Student: The target is SRPBCC family protein from Bacteroidales bacterium.
Target sequence: MAKVESKEVEINSSAEKIFNFLSDFTNFSLLIPDKVENWKATKEKCSFKVTGLTDFGMEISNKTPFTSIVIVNDKDISSPFPFTFNWEFDSINDSKTKVRSFFNLDINPMMSMMVKKPLQNFMDVLVDKLKEKMENNY
Starting nanobody, numbered sequentially from its first residue: QVQLVQSGGGLVQAGGSLRLSCAASVRLSDLLYMGWYRQAPGKQRELVADIVSGNRTYYADSGKGRFTISRDNAKNTVYLQMNRLKPEDTAVYYCHAFDDRSGHIFAWGQGTQVTVSS

A model of the two together, with the target as the first chain:
């Protein structure tokens, strides 16, 4: 099991607002980087394609208001490897929250070394975009 | 388009042995990796063992010392020898292949039930 973490960001928004935003995959399209194609989402499930790869699917597995969201592989859509995708929120006060994300990958440790940097870069962009959206009334 | 065809599996008493086979539609040398995952009811699919870039093997703790992964390049087949089986090894076993060089090709086998009775 390999863990790949984003940087931690402070967002000038409440944990409740951030949690509610991320609990709905239809809002996630506002965060999606350019190399993701064919994004489709319901509130709790999404599917997409990374350019040059096959389709992926994700679904929300667990939500702990207003502290965490756990996302797993969609059971109906094939994916290259088993993973969890996790959001964690640490409320500083009613208007400021620490946010980070991380992937857990069930993959050979040597293989994880090859994907670590690209995945970390992706998640760092994602937390930055989240900060921008939340601080600009999203 | 890599296809993986599994064989082997079945019902065995605790302490017994089984050998799983997985035949690939391409040469094994054309793949970065082949290996085995398993999934018990109500659990996520988990890595069991794999072979990466030629002959380098990896074993998850659940089967380390009891399971052996091997390959036969002439038959494009990877094997999982499972010895001293325990009821906890009961799961559907999936063969997996991956190559990140040519558009990140991956494939899963159809799954093979292994049931270990106590």
């Amino acid at each position: 099991m390999a863990k790949v973490e984003s940087k931690e960001v402070e967002i000038n928004s409440s944990a409740e607002k951030i949690f509610n935003f991320l609990s709905d995959f239809t809002n996630f399209s506002l965060l999606i980087p350019d190399k993701v194609e064919n994004w489709k989402a319901t509130k709790e499930k999404c599917s997409f394609k990374v350019t040059g790869l096959t389709d992926f699917g994700m679904e929300i597995s667990n939500k702990t208001p207003f502290t965490s969201i756990v996302i797993v592989n969609d059971k109906d859509i094939s994916s290259p490897f088993p993973f969890t995708f996790n959001w964690e929120f640490d409320s500083i006060n009613d208007s400021k929250t620490k946010v980070r994300s991380f992937f857990n990958l069930d993959i050979n440790p040597m293989m994880s070394m090859m994907v670590k940097k690209p995945l970390q870069n992706f998640m760092d962009v994602l937390v930055d975009k989240l900060k921008e959206k939340m601080e600009n009334n999203y | 388009q890599v296809q993986l065809v599994q064989s082997g599996g079945g019902l065995v008493q605790a302490g017994g042995s089984l050998r799983l086979s997985c035949a690939a539609s391409v040469r094994l040398s054309d793949l970065l990796y082949m290996g085995w995952y398993r999934q018990a009811p109500g659990k996520q699919r988990e890595l069991v063992a794999d072979i990466v870039s030629g002959n380098r093997t990896y074993y998850a703790d659940s089967g380390k010392g009891r399971f052996t992964i091997s390959r036969d390049n002439a038959k494009n087949t990877v094997y999982l020898q499972m010895n001293r089986l325990k009821p906890e090894d009961t799961a559907v076993y999936y063969c997996h292949a991956f190559d990140d060089r040519s558009g990140h090709i991956f494939a899963w086998g159809q799954g093979t039930q292994v049931t270990v009775s106590s």
Every structure and every binding outcome discussed here is computed from predicted interfaces, and none has been measured. Trial 1 puts tryptophan in place of Phe98, in CDR3. What does Phe98 do, and how does the larger ring fare?

Tutor: The calculation sees no real difference, so the parent sequence stays as it was. Phe98 rests against the target's Pro80 and Phe81, in a loop, and Met111, in a helix. Trp98 touches the same three residues. A plausible reading is that this greasy patch accepts either flat aromatic side chain, and the extra size earns nothing visible.

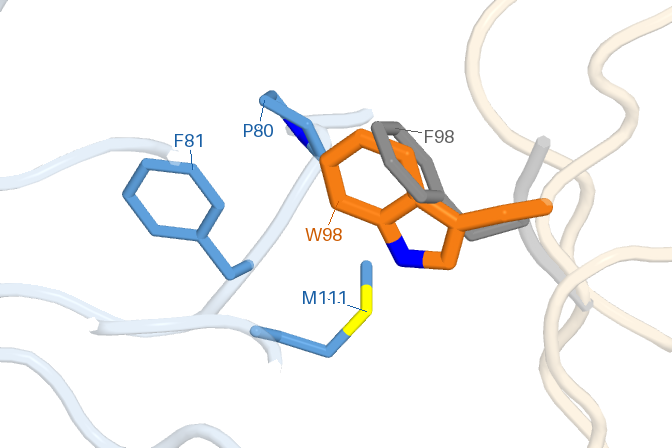
Tryptophan (orange) in place of the binder's Phe98 (gray), with the target's Pro80, Phe81 and Met111 in blue. These views use one predicted model apiece and draw its polar contacts as dashes; the text counts only contacts that most of the models share.

Student: Trial 2 moves to CDR2, with valine in place of Tyr58. Which target residues does Tyr58 meet, and can a small branched side chain stand in?

Tutor: Valine is strongly disfavored by the calculation, and Tyr58 stays. In the parent sequence, Tyr58 lies against the target's Asn108 and Pro109, where a loop runs into a helix. With Val58 the prediction gives no trustworthy placement of the binder, so there are no new contacts to compare. The likely problem is lost reach and lost ring surface, since valine is much smaller and not aromatic.

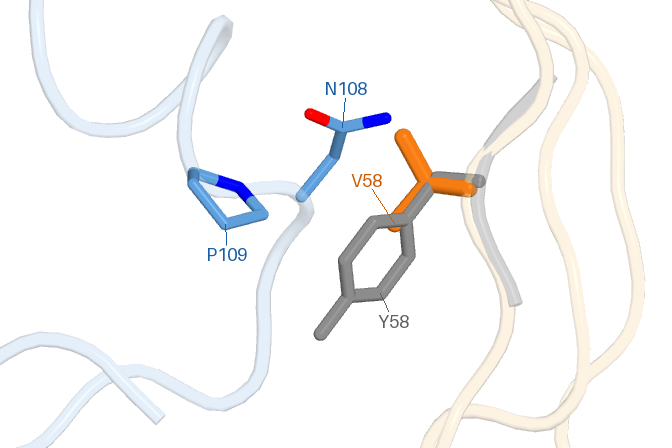
Valine in place of the binder's Tyr58, laid onto the earlier design's pose, with the target's Asn108 and Pro109.

Student: Trial 3 is in CDR3 again: proline in place of Asp100. What is near that position?

Tutor: This one is predicted to bind better, so Pro100 joins the parent sequence. Asp100 only grazes the target's Met114, on a helix, whereas Pro100 sits firmly against it. Elsewhere, the binder's Val52 gains contact with the target's Met110. The inference is one of polarity: a charged side chain has little to offer a methionine, while proline's nonpolar ring suits it.

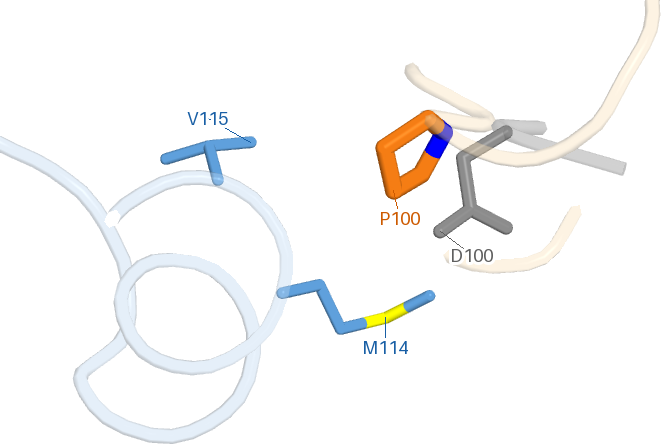
Proline in place of the binder's Asp100, with the target's Met114 and Val115.

Student: Val52 now touches Met110, then. Trial 4 puts phenylalanine in its place. Does a larger hydrophobic side chain in CDR2 make more of that methionine?

Tutor: No, the prediction is far worse, and Val52 is kept. Val52 makes a modest contact with the target's Met110. Once Phe52 replaces it, the model cannot settle on a reliable binding arrangement, so its contacts can't be read. Phenylalanine is just as greasy as valine, which makes size the likelier trouble: there may be no room here for a ring.

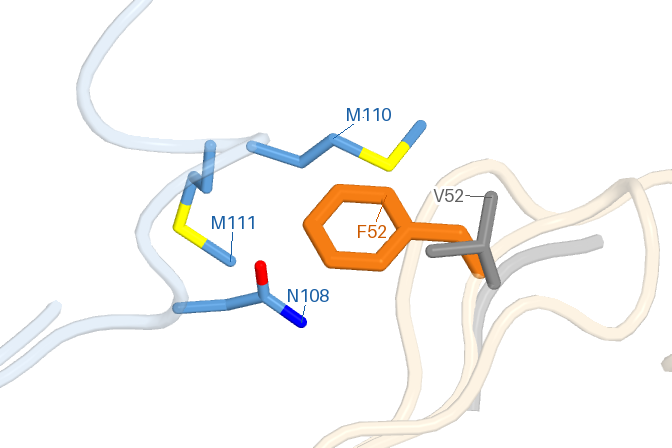
Phenylalanine in place of the binder's Val52, laid onto the earlier design's pose, with the target's Asn108, Met110 and Met111.

Student: Trial 5 tests charge in CDR3, with glutamate in place of Phe106. What surrounds Phe106 in the parent sequence?

Tutor: It covers the target's Ser78, Ser79 and Pro80, all in one loop. Glutamate there is heavily disfavored by the calculation, and the parent sequence keeps Phe106. The predicted complex loses its definition with Glu106, leaving no contacts to interpret. The probable cause is the exchange of a broad nonpolar ring for a negative charge, which gives Pro80 nothing to pair with.

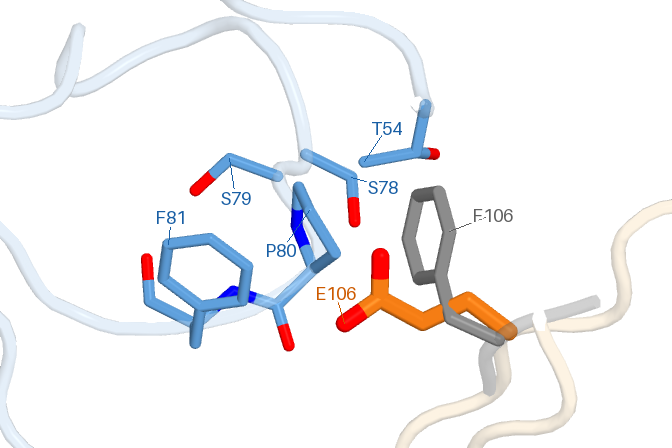
Glutamate in place of the binder's Phe106, laid onto the earlier design's pose, with the target's Thr54, Ser78, Ser79, Pro80 and Phe81.

Student: Trial 6 turns to CDR1, with phenylalanine in place of Tyr33. That removes only a hydroxyl. Is the hydroxyl doing anything?

Tutor: It is, yet the change is predicted to bind better, and Phe33 enters the parent sequence beside Pro100. Tyr33 touches the target's Asn108, Met110 and Met111, and its side chain hydrogen-bonds to the backbone of Met111. Phe33 gives up that bond, keeps all three neighbors and adds Met114. The binder's Leu47 also picks up Asn108. It seems that a wholly nonpolar ring suits this methionine-rich surface well enough to outweigh one hydrogen bond.

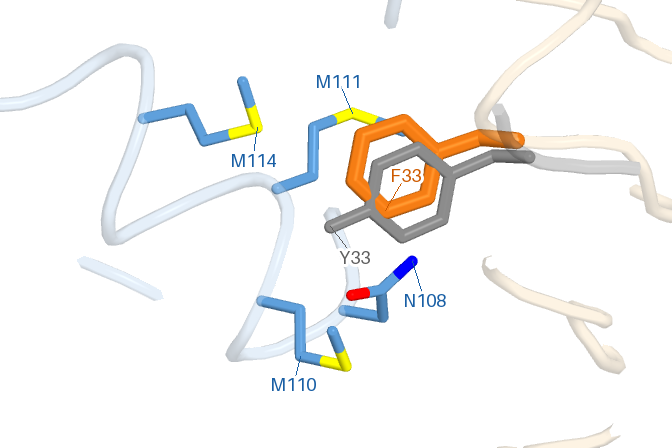
Phenylalanine in place of the binder's Tyr33, with the target's Asn108, Met110, Met111 and Met114.

Student: Trial 7 makes two changes together: isoleucine in place of Leu28, in CDR1, and glutamate in place of Arg56, in CDR2. Does either residue touch the target?

Tutor: The pair is favored by the calculation, so both Ile28 and Glu56 are carried forward. Residue 28 has no lasting contact before or after. Arg56 lies along the target's Met110, and Glu56 hardly reaches it.

Student: So where does the gain come from?

Tutor: The contacts don't say. Leu47 exchanges Asn108 for Asp106, and His104 gains Lys49, all three being target residues. Against that, Tyr37 loses a hydrogen bond to the backbone of the target's Asp106, Asp50 loses one to Asn108, and the binder's Glu46 now sits near Asp106, negative beside negative. Because the two changes came together, neither can be given the credit.

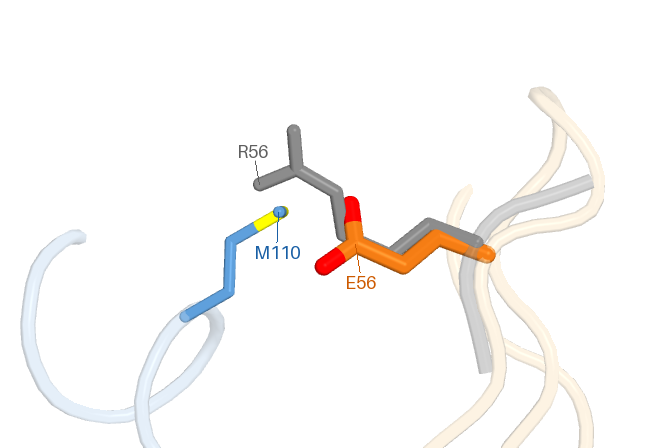
Glutamate in place of the binder's Arg56, with the target's Met110.

Student: Trial 8 goes back to position 33, now with leucine in place of Phe33. It is still hydrophobic, so does the ring matter?

Tutor: Apparently so: leucine is predicted to bind worse, and Phe33 stays. Phe33 reaches the target's Asn108, Met110, Met111 and Met114, while Leu33 holds only Asn108 and Met111. There are gains nearby, with Leu32 touching Met111 and Tyr37 both touching Asp106 and bonding to its backbone, but His104 loses Lys49 and Leu47 loses Asp106. The simplest inference is that leucine is too small to cover the whole methionine cluster.

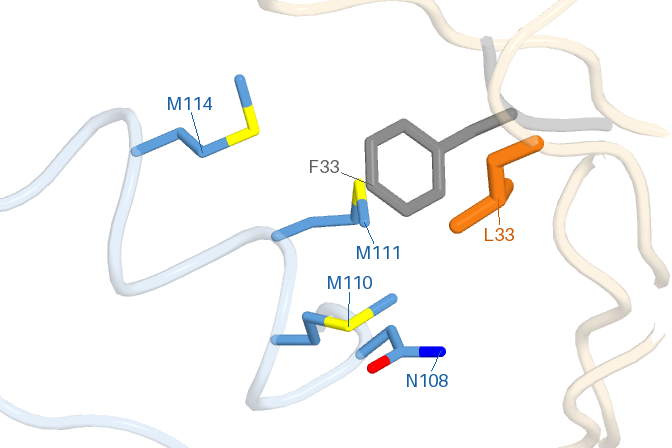
Leucine in place of the binder's Phe33, with the target's Asn108, Met110, Met111 and Met114.

Student: Trial 9 puts asparagine in place of Ser53, in CDR2. Is Ser53 part of the interface?

Tutor: Not in any steady way, and neither is Asn53. The two versions come out level in the calculation, so the parent sequence is unchanged. Both side chains are polar, and with no target residue in reach, a slightly longer one has little to act on.

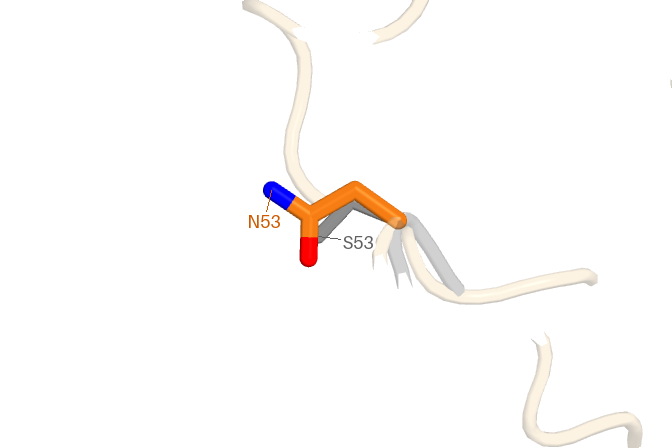
Asparagine in place of the binder's Ser53, where no target residue is close enough to be drawn.

Student: Trial 10 tries the opposite charge at position 106: arginine in place of Phe106. The target's Asp55 is close by. Does a positive side chain find a partner?

Tutor: Not that one. Arginine is disfavored by the calculation, though less severely than glutamate was, and Phe106 remains. In the current parent sequence, Phe106 touches the target's Asp55, Ser78, Ser79 and Pro80. Arg106 instead hydrogen-bonds with Thr54 and Ser78, including Ser78's backbone, and leaves Asp55, Ser79 and Pro80. The binder's Asp50 regains its bond to Asn108, but His104 loses Lys49, Thr54 and its bond to Asp55. As with glutamate, the likely cost is the nonpolar ring, which new polar bonds don't repay.

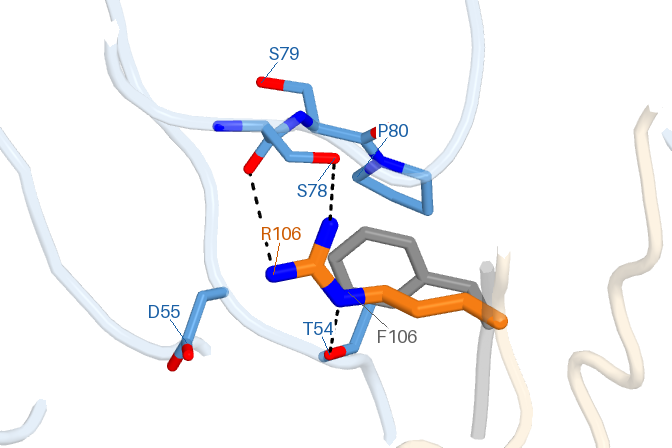
Arginine in place of the binder's Phe106, with the target's Thr54, Asp55, Ser78, Ser79 and Pro80.

Student: Trial 11 pairs two changes in CDR3: isoleucine in place of His96 and methionine in place of Phe106. What do the original residues contribute?

Tutor: The side chain of His96 hydrogen-bonds to the backbone of the target's Pro80, and Phe106 covers Asp55, Ser78, Ser79 and Pro80. The double change is predicted to bind far worse, so both originals stay. No dependable pose comes out of the prediction. Isoleucine cannot make a side-chain hydrogen bond and methionine has no ring, so either loss could matter, but the trial can't separate them.

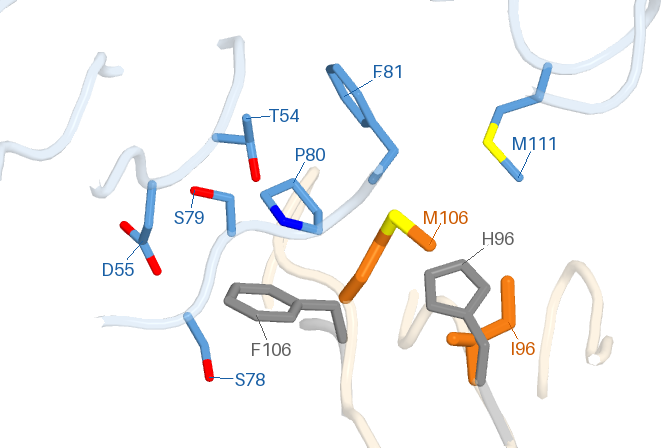
Isoleucine in place of the binder's His96 and methionine in place of Phe106, laid onto the earlier design's pose, with the target's Thr54, Asp55, Ser78, Ser79, Pro80, Phe81 and Met111.

Student: Trial 12 returns to position 58, with phenylalanine in place of Tyr58. Is it the ring or the hydroxyl that counts there?

Tutor: The ring, as far as the predictions show. Phenylalanine scores neither better nor worse in any meaningful way, and the parent sequence keeps Tyr58. Phe58 holds the target's Asn108 and Pro109 and adds Met110, while Leu47 and Asp50 gain a contact and a hydrogen bond, respectively, with Asn108. None of this shifts the outcome. Set beside valine's poor result, it suggests that the aromatic ring is needed and the hydroxyl is not.

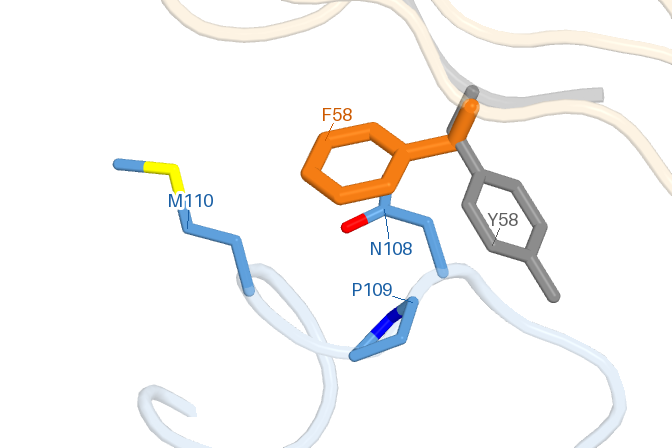
Phenylalanine in place of the binder's Tyr58, with the target's Asn108, Pro109 and Met110.

Student: Trial 13 puts leucine in two places at once, replacing both Phe98 and Phe106. Can leucine do the work of these two rings?

Tutor: Together, the two leucines are strongly disfavored, and both phenylalanines stay. Leu98 keeps the target's Met111 but loses Pro80 and Phe81. Leu106 touches Thr54 and Pro80, no longer Asp55, Ser78 or Ser79. His96 also loses its hydrogen bond to Pro80's backbone. Polar contacts gained by Tyr37 and Asp50 don't make up for this. The likely reason is the lost aromatic surface, though the blame can't be divided between the two positions.

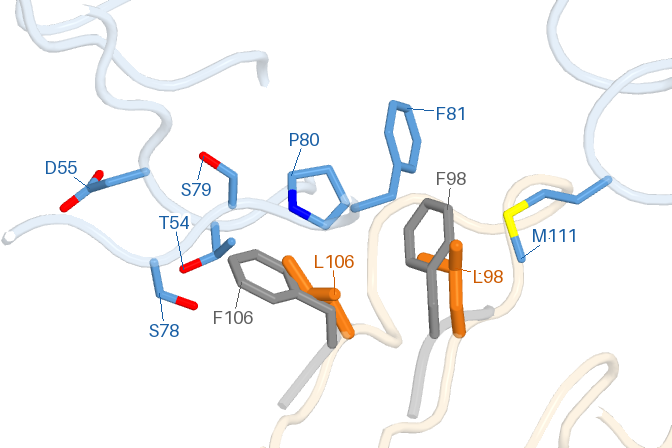
Leucine in place of the binder's Phe98 and Phe106, with the target's Thr54, Asp55, Ser78, Ser79, Pro80, Phe81 and Met111.

Student: Trial 14 is isoleucine in place of Phe33. Does a branched side chain do any better than leucine did?

Tutor: It too is predicted to bind worse, and Phe33 holds its place. Ile33 touches only the target's Met111, giving up Asn108, Met110 and Met114. His104 loses its hydrogen bond to Asp55, while Tyr37 gains one to the backbone of Asp106. The inference from leucine carries over: without the ring, too little of the methionine surface is covered.

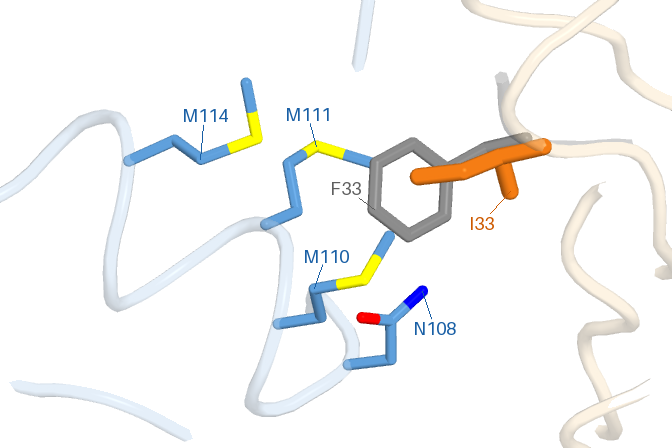
Isoleucine in place of the binder's Phe33, with the target's Asn108, Met110, Met111 and Met114.

Student: Trial 15 puts tryptophan in place of Val52. Phenylalanine left no readable pose there. Does this one?

Tutor: It does, and the result is still far worse, so Val52 stays. Trp52 touches the target's Asn108, Met110, Met111 and Met114, many more than Val52's single Met110. But Phe33 loses Asn108, Met110 and Met114 in the same model. The large ring appears to take over Phe33's ground instead of adding to it, which fits the idea that position 52 has little room for bulk.

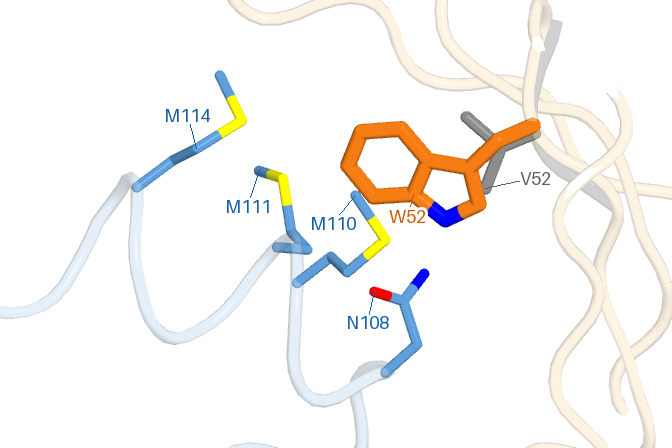
Tryptophan in place of the binder's Val52, with the target's Asn108, Met110, Met111 and Met114.

Student: Trial 16 puts serine, small and polar, in place of Phe33. What is left of the contact?

Tutor: Only the target's Met111. Serine is disfavored by the calculation, and the parent sequence keeps Phe33. Leu32 now leans on Met111 and Tyr37 gains contact with Asp106, but His104 loses Thr54. Serine is both too short and too polar to replace a ring among methionines, which is the probable explanation.

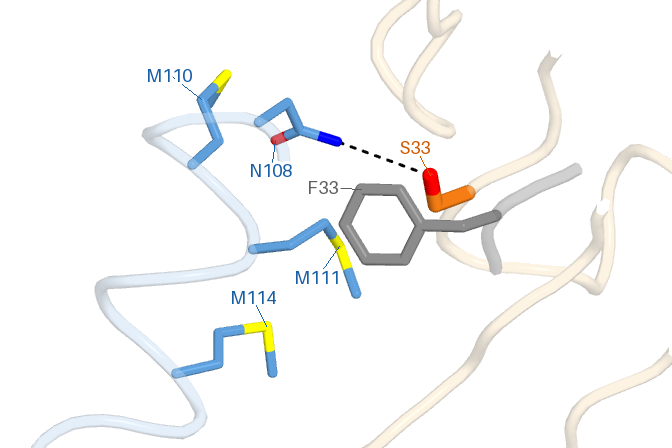
Serine in place of the binder's Phe33, with the target's Asn108, Met110, Met111 and Met114.

Student: Trial 17 combines isoleucine in place of Phe98 with leucine in place of Phe106. How does that pair compare with the parent sequence?

Tutor: It is predicted to bind much worse, and neither change is kept. Ile98 retains the target's Met111 but not Pro80 or Phe81, and Leu106 has no lasting contact at all. His96 again loses its bond to the backbone of Pro80. Losing both rings probably uncovers the Pro80 loop, but here too the shares of the two changes stay unknown.

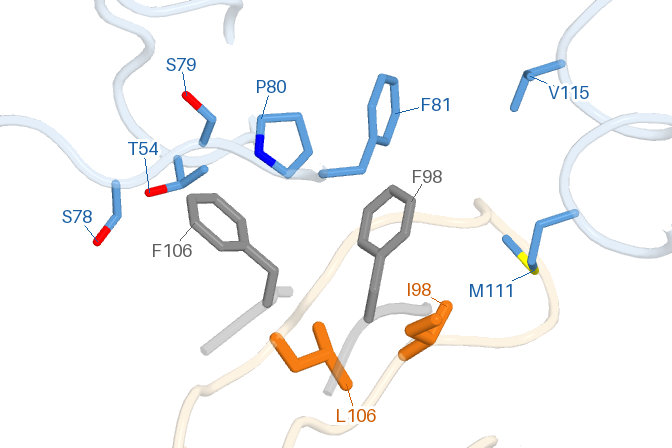
Isoleucine in place of the binder's Phe98 and leucine in place of Phe106, with the target's Thr54, Ser78, Ser79, Pro80, Phe81, Met111 and Val115.

Student: Which sequence is the overall best, then?

Tutor: The parent sequence as it stands after trial 7, with Pro100, Phe33, Ile28 and Glu56. It is predicted to bind far better than the starting nanobody.
Final nanobody: QVQLVQSGGGLVQAGGSLRLSCAASVRISDLLFMGWYRQAPGKQRELVADIVSGNETYYADSGKGRFTISRDNAKNTVYLQMNRLKPEDTAVYYCHAFDPRSGHIFAWGQGTQVTVSS

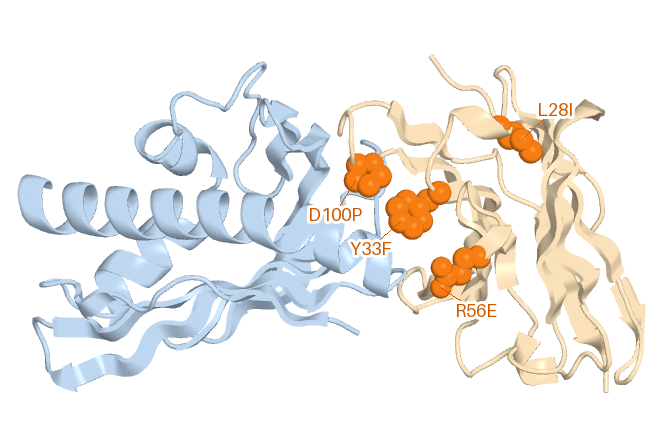
The whole final complex, with the target in pale blue, the binder in pale orange and the side chains that differ from the start as orange spheres.

Student: What does this target want from a binder?

Tutor: The predictions favor nonpolar, mostly aromatic side chains over two neighboring surfaces. On the helix side, with the target's Asn108, Met110, Met111 and Met114, position 33 wants phenylalanine: tyrosine is weaker, and leucine, isoleucine and serine all fall short. Position 58 wants an aromatic ring, tyrosine or phenylalanine, against Asn108 and Pro109. Position 100 favors proline over aspartate beside Met114. Position 52 should stay small, as valine, since both larger rings fare very badly.

Student: And on the loop side, around Pro80?

Tutor: Position 98 accepts phenylalanine or tryptophan. Position 106 favors phenylalanine, and either charge is harmful there. Smaller nonpolar residues at 98 and 106 look poor, but they were tried only in combinations, so that advice is less certain. Keeping His96 is sensible for its bond to Pro80's backbone, though it was changed only alongside Phe106. The benefit of Ile28 with Glu56 belongs to the pair and remains unexplained. Position 53 offers little leverage, at least between serine and asparagine. Above all, avoid trading ring contacts for scattered polar ones: several disfavored changes gain hydrogen bonds and are still predicted to bind worse.